# Binding an Arginine-Bearing Helix

An arginine projects from a helix of our target, a helix-turn-helix domain-containing protein, offering both a positive charge and a long stem to pack against. Facing it is an 89-residue minibinder.

Target: MDERKYLTAEEVSERYRGEISVGTLRNWRSMRVGPTFIKIGKAVLYPIDDLEAWDQKNMVTCRASKRLNTDGT

Starting binder: MSLKERVIKKLKRIKRRMRHNGEYVFYYLAKGIILGKKNDPEVFEIYKEFVRENKLLEALKFNRDEYRDEGKEEVADVIEEAVELLEEN

In silico complex, binder last:
């Protein structure tokens, strides 16, 4: 399996620039919130595809202005 | 502020930290459970209700196991003790 298809919790934290700590990720795993993960024995891995889906789920879309500006009316 | 009010305020902080930048939050919850059982039956009941209402028993066990896997045995032992108290009562 391609080693880049999964991230460790530390790599997930780095993906989000440290804004989500490893401790936060553990709390989320234990409460079954946050990104989907796989636990195999001691190993905890996050499939990148599921992280991308989680990114989309958390996206906040800002409404763009639809006014025909330059016309102002 | 009464003891009950102080415990409830502490538990609201713990709940917030579970979702936001909360290192060792389940360890601190476990310590509160143990101290409550040791020192004050009313405090212990407040912790039991908090754990039950927020369905945190399995989360405590998950954290215990992960800390033990990381070699943080003292932390895991504290969480284990709290789990045992909750399951006995």
């Amino acid at each position: 399996m391609d080693e880049r298809k999964y991230l460790t919790a530390e790599e997930v934290s780095e993906r989000y620039r440290g804004e989500i700590s490893v401790g936060t990720l553990r709390n989320w795993r234990s409460m079954r919130v946050g990104p989907t993960f796989i636990k195999i024995g001691k190993a905890v891995l996050y499939p990148i595809d599921d992280l991308e889906a989680w990114d989309q789920k958390n996206m906040v879309t800002c409404r763009a202005s639809k006014r025909l500006n330059t016309d102002g009316t | 502020m009464s003891l009950k009010e102080r415990v409830i305020k502490k538990l609201k902080r713990i709940k917030r930290r579970m979702r936001h930048n909360g290192e060792y939050v389940f360890y601190y919850l476990a310590k509160g459970i143990i101290l409550g059982k040791k020192n004050d039956p009313e405090v212990f009941e407040i912790y039991k209700e908090f754990v039950r209402e927020n369905k945190l028993l399995e989360a405590l066990k998950f954290n215990r196991d992960e800390y033990r896997d990381e070699g943080k045995e003292e932390v895991a032992d504290v969480i284990e003790e709290a789990v045992e108290l909750l399951e006995e009562n």

Every structure and binding change here is computed, not measured. Each mutant is built on the best design so far, the incumbent, and replaces it only by outranking it.

## Helix 4 and the target's basic face

Problem: Binder F62 rests against target R29, S30, F37 and K39, and binder D69 against target K42. How would you characterise the impact of F62H+D69Y on the bound state?

Solution: It is predicted to be destabilised. No reliable pose emerges, but losing both a hydrophobic ring and an acid near lysines could be costly.

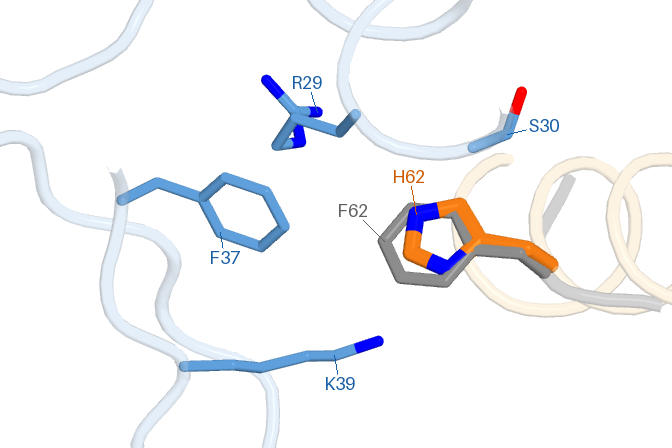
F62H beside target R29, S30, F37 and K39, with the old side chain gray, the new orange and the target's residues blue. Each close-up shows one of several predicted models, with close polar atoms joined by dashes; only those that persist from model to model count as bonds in the text.

Problem: Binder E23 hydrogen-bonds to target G23's backbone, binder F26 touches target N27 and M31, and binder E66 pairs with target R26, R29 and K39. Where does E23P+F26N+E66D stand against the incumbent?

Solution: Behind it, by prediction. Binder P23 touches target G23 and binder N26 bonds to target S30, but binder N21 and N63 lose hydrogen bonds. The shorter D66 loses the salt bridge to target R26, perhaps for lack of reach.

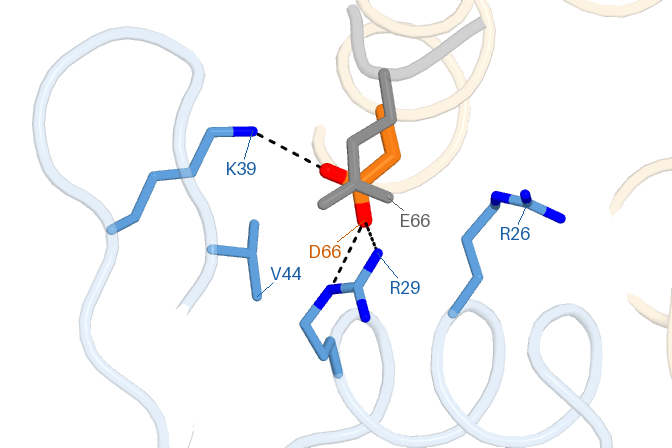
E66D among target R26, R29 and K39.

Problem: Binder F62 covers the patch around target F37, and binder Y67 leans on target R26. Is F62V+Y67Q a stronger binder?

Solution: No, it is modelled as weaker. Binder V62 reaches only target S30. Binder Q67 still touches target R26, but binder E66 loses its bridge there. The rings probably fill this surface better.

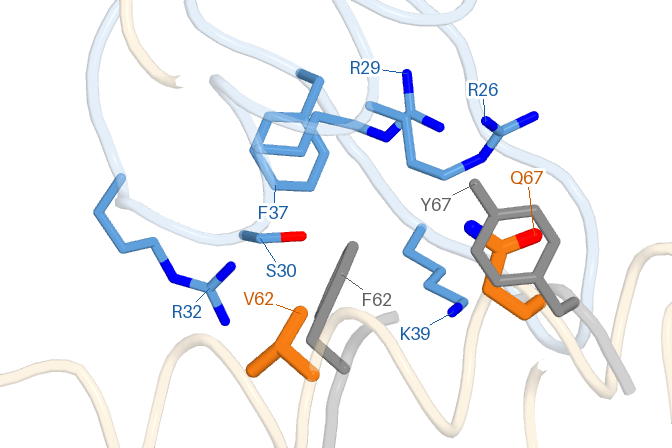
F62V+Y67Q near target R26, S30 and F37.

Problem: Binder E66 and E70 both form salt bridges with target R26. Briefly: E66L+E70Q and binding?

Solution: The prediction is severe impairment, with no dependable pose. Removing both acids likely leaves the target's positive charges poorly compensated.

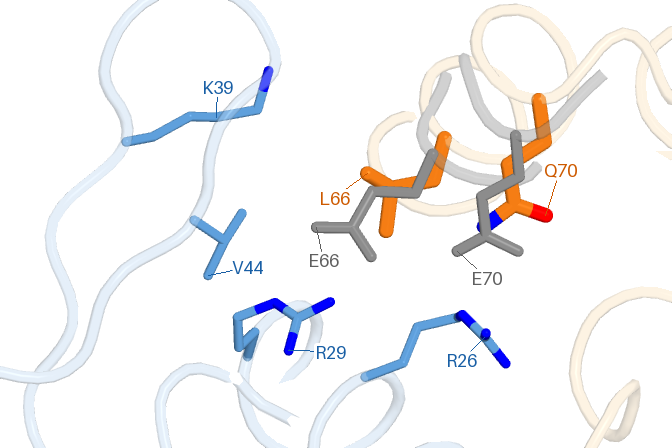
E66L+E70Q facing target R26, R29 and K39.

## Around target S30 and M31

Problem: Binder R19 grazes target T24, W28 and V33, while binder F26 lies on target N27 and M31. In which direction does R19P+F26Y push binding?

Solution: Downward, as computed. Binder P19 makes a backbone hydrogen bond to target W28, and binder Y26 trades target M31 for S30. Lost nonpolar contact, or proline straining helix 1, may be responsible.

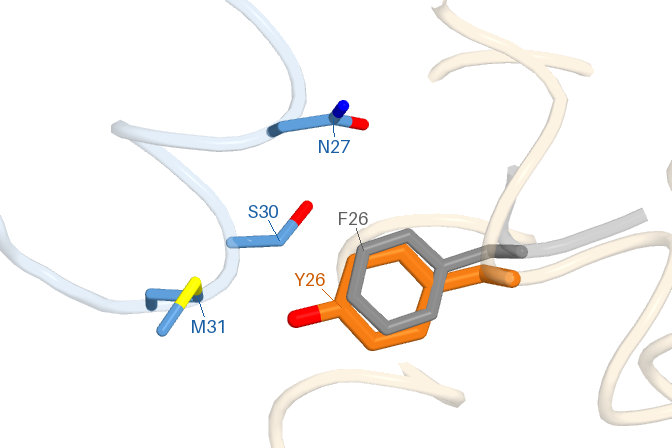
F26Y beside target N27, S30 and M31.

Problem: Binder R17 brushes target N27, and binder M18 and F26 meet target M31. Is R17H+M18I+F26H expected to enhance or reduce affinity?

Solution: It is expected to reduce it. The pose is uncertain, though a branched chain and a more polar ring may fit the target's methionine poorly.

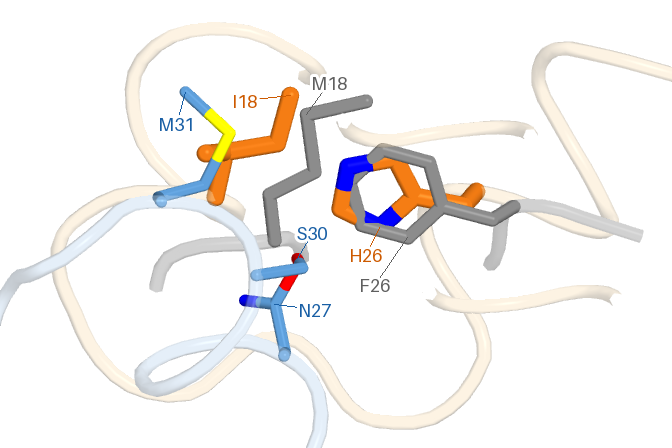
M18I+F26H near target N27, S30 and M31.

Problem: Binder F26 and A59 flank target M31, while binder E70 pairs with target R26. What does F26Y+A59K+E70Q do to the bound state?

Solution: It greatly destabilises the modelled complex, leaving no trustworthy pose. Lysine may crowd the alanine's space while bringing positive charge to an already basic face.

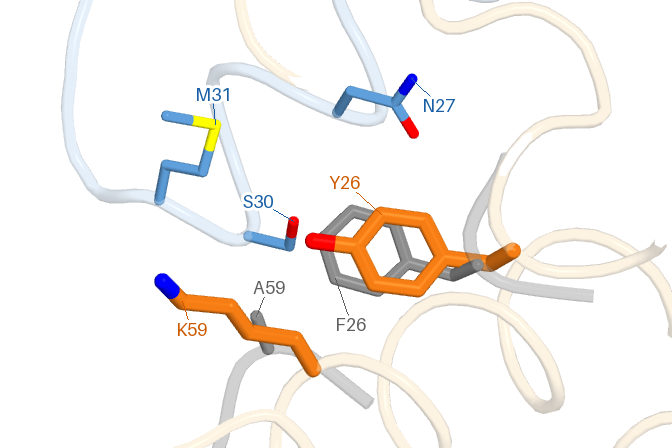
F26Y+A59K against target N27, S30 and M31.

Problem: Binder F62 touches target S30 and its neighbours, and binder N63 hydrogen-bonds to that serine. Where does F62V+N63V stand relative to the incumbent?

Solution: Far behind in predicted binding. No pose is convincing, but valines can supply neither a broad ring nor a side-chain hydrogen bond.

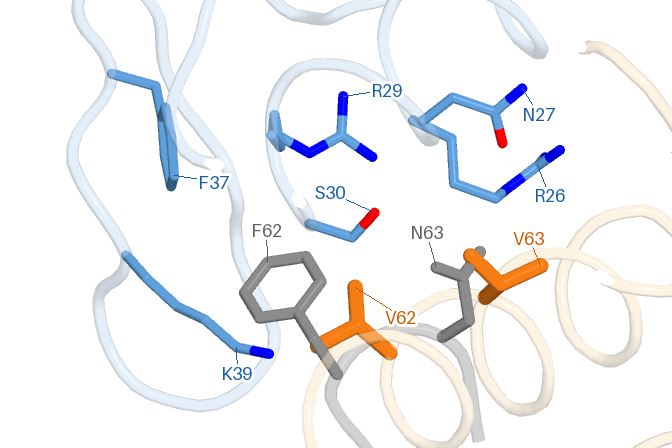
F62V+N63V near target R29, S30 and F37.

## The loop after helix 1 and the neighbouring helices

Problem: Binder H20, in the loop, skims target T24, and binder E70 bridges to target R26. Is H20Y+E70W a stronger binder?

Solution: Yes, it is predicted stronger and becomes the incumbent. Binder Y20 makes no lasting contact, while binder W70 lies against target R26, which loses its bridge to binder E66. Binder F26 gains target S30, and binder D69 pairs with target K39. These adjustments may help, but neither substitution can be credited alone.

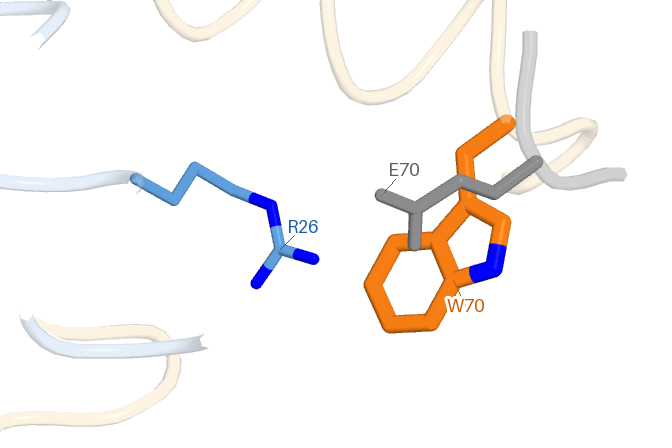
E70W beside target R26.

Problem: Binder M18 and A59 both nestle against target M31. In brief, what does M18I+A59T do for binding?

Solution: It sharply impairs predicted binding, and no pose is reliable. Both new side chains branch near the backbone, which may disturb close packing or their own helices.

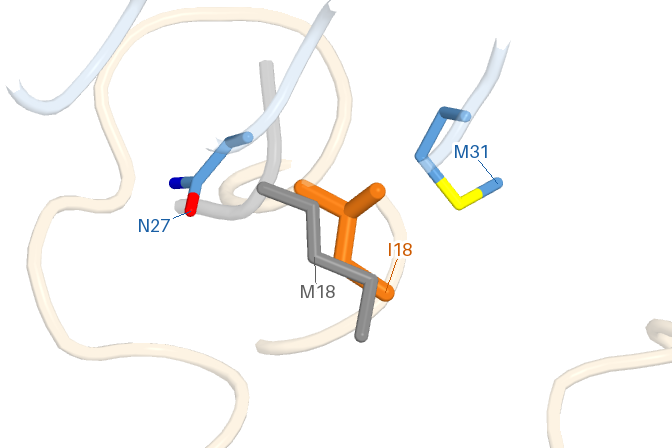
M18I near target N27 and M31.

Problem: Binder E23 now pairs with target R26, and binder F62 still covers target R29, S30, F37 and K39. Which way does E23T+F62Y push binding?

Solution: Downward, in the model. Binder T23 has no steady partner, and binder Y62 hydrogen-bonds to target R29 but leaves target F37. Binder D69 also loses its bridge, so poorer charge pairing may contribute.

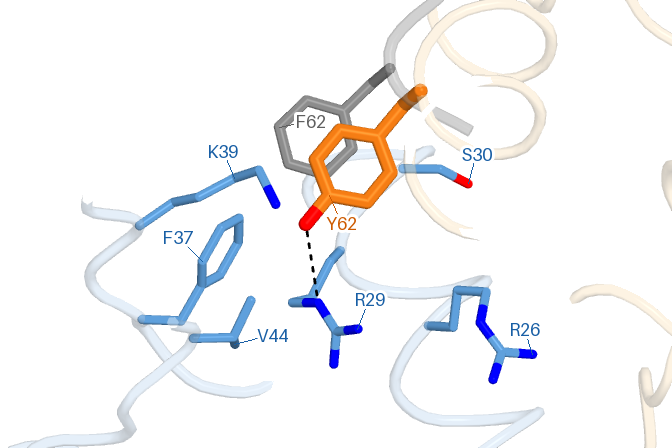
F62Y among target R29, S30, F37 and K39.

Problem: Take the same substitutions and also replace binder W70, which leans on target R26. Should E23T+F62Y+W70E enhance or reduce affinity?

Solution: It is expected to do neither, so the incumbent stays. Binder E70 and E66 both bridge to target R26. Only W70E separates this mutant from the previous one, suggesting that glutamate beats tryptophan in this setting.

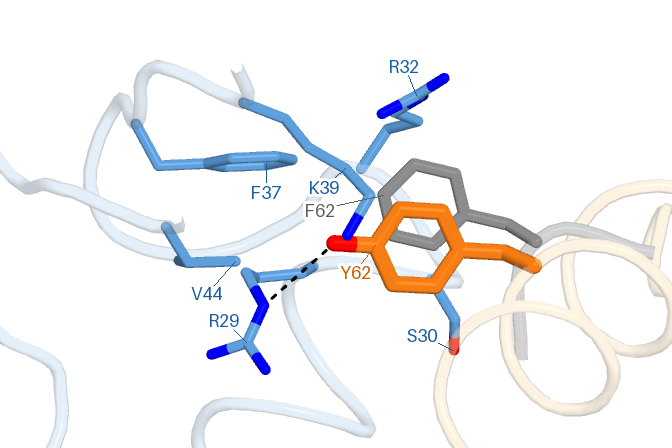
F62Y beside target R29, S30, F37 and K39.

Problem: Binder N21 only grazes target S21 and T24, while binder F62 and W70 rest on the target's F37 patch and R26, respectively. How does N21G+F62Y+W70E affect the bound state?

Solution: Its computed stability is about the same, and nothing is carried forward. Binder G21 makes a backbone hydrogen bond to target T24, binder Y62 bonds to target R29, and binder E66 and E70 pair with target R26. Losing binder D69's bridge may offset these gains.

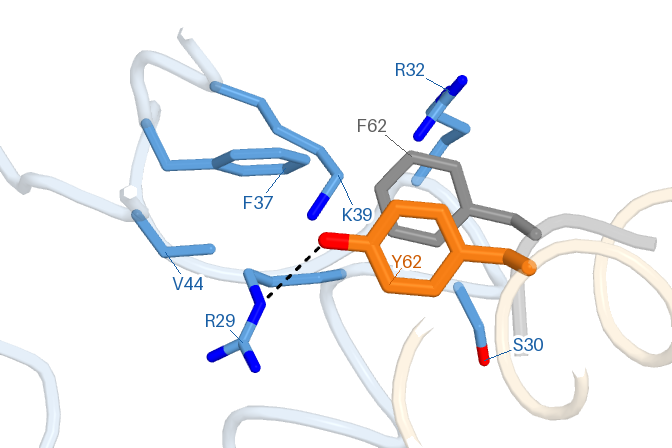
F62Y with target R29, F37 and K39.

## Around target R26

Problem: Binder Y67 lies along target R26, with binder N21 still skimming target T24 and binder F62 covering target F37. Where does N21G+F62Y+Y67W stand?

Solution: Ahead, by prediction, making it the new incumbent. Binder G21 bonds to target T24 through the backbone, and binder Y62 keeps the old ring's contacts. Binder W67 lies on target R26, while binder E66 exchanges target K39 for R26. The broader indole may cover the arginine better, though no mutant isolates it.

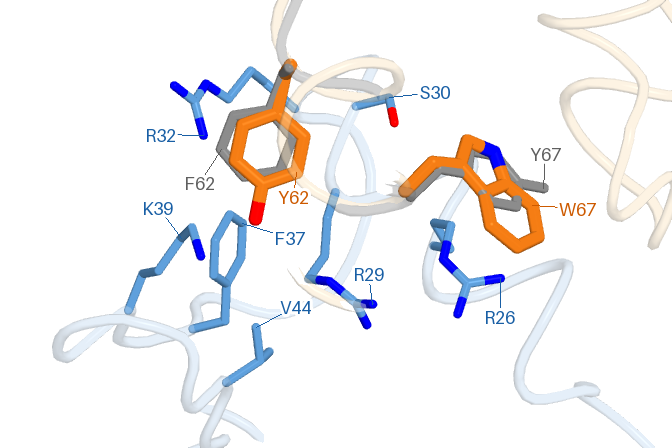
F62Y+Y67W against target R26, R29, F37 and K39.

Problem: Binder R19 now makes a backbone hydrogen bond to target W28, and binder W70 hardly reaches target R26. Does R19L+W70E bind more strongly?

Solution: Yes, according to the model, and both substitutions are kept. Binder L19 retains the backbone bond, and binder E70 restores the salt bridge to target R26. Both make the binder less positive, which plausibly suits this basic site.

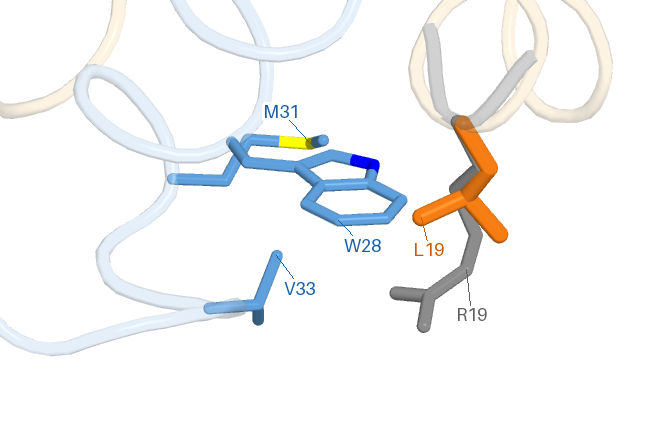
R19L near target W28, M31 and V33.

Problem: Binder E23 and E70 pair with target R26, while binder D69 pairs with target K39 and touches K42. Briefly: E23K+D69E+E70Q and binding?

Solution: Predicted binding suffers. Binder E69 preserves the aspartate's contacts, but binder K23 merely brushes target R26 and N27, and binder Q70 offers that arginine only a hydrogen bond. The lost salt bridges are the likely cost.

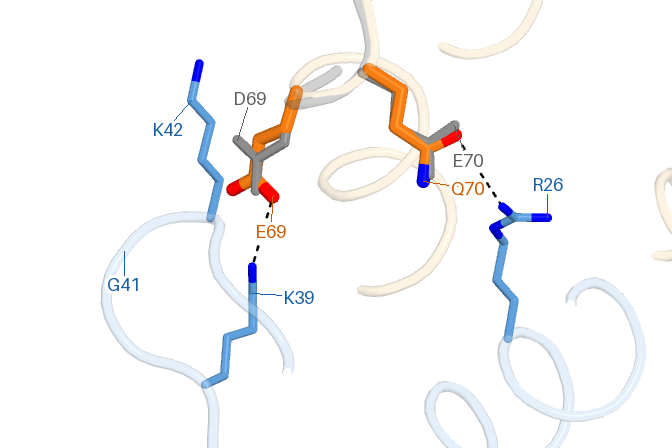
D69E+E70Q facing target R26, K39 and K42.

## The whole interface

The best design carries R19L+H20Y+N21G+F62Y+Y67W, with position 70 back at glutamate. It is predicted to bind far better than the start, through a confidently modelled interface.

Final binder: MSLKERVIKKLKRIKRRMLYGGEYVFYYLAKGIILGKKNDPEVFEIYKEFVRENKLLEALKYNRDEWRDEGKEEVADVIEEAVELLEEN

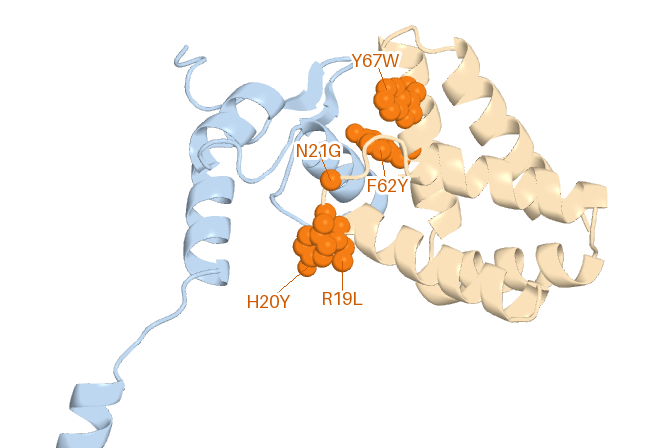
The final complex, with the target pale blue, the binder pale orange and side chains that differ from the start as orange spheres.

The predictions favor acids and aromatic rings against this target's basic side chains. Binder E23, E66 and E70 surround target R26, with binder W67 alongside. Binder E66 also reaches target R29, and binder D69 pairs with target K39. Binder position 62 suits phenylalanine or tyrosine, either broad enough to span the target's F37 patch.

Around target M31, they favor the binder's nonpolar M18 and F26 and small A59, with binder N63 bonding to target S30. Binder L19, G21 and G22 add backbone hydrogen bonds, while the contacts leave Y20's role unexplained.

Because substitutions come in groups, the warnings are inferences: avoid neutralising or reversing the binder's acids, shrinking its ring at 62, making 26 more polar, or putting branched or bulkier side chains at 18 and 59.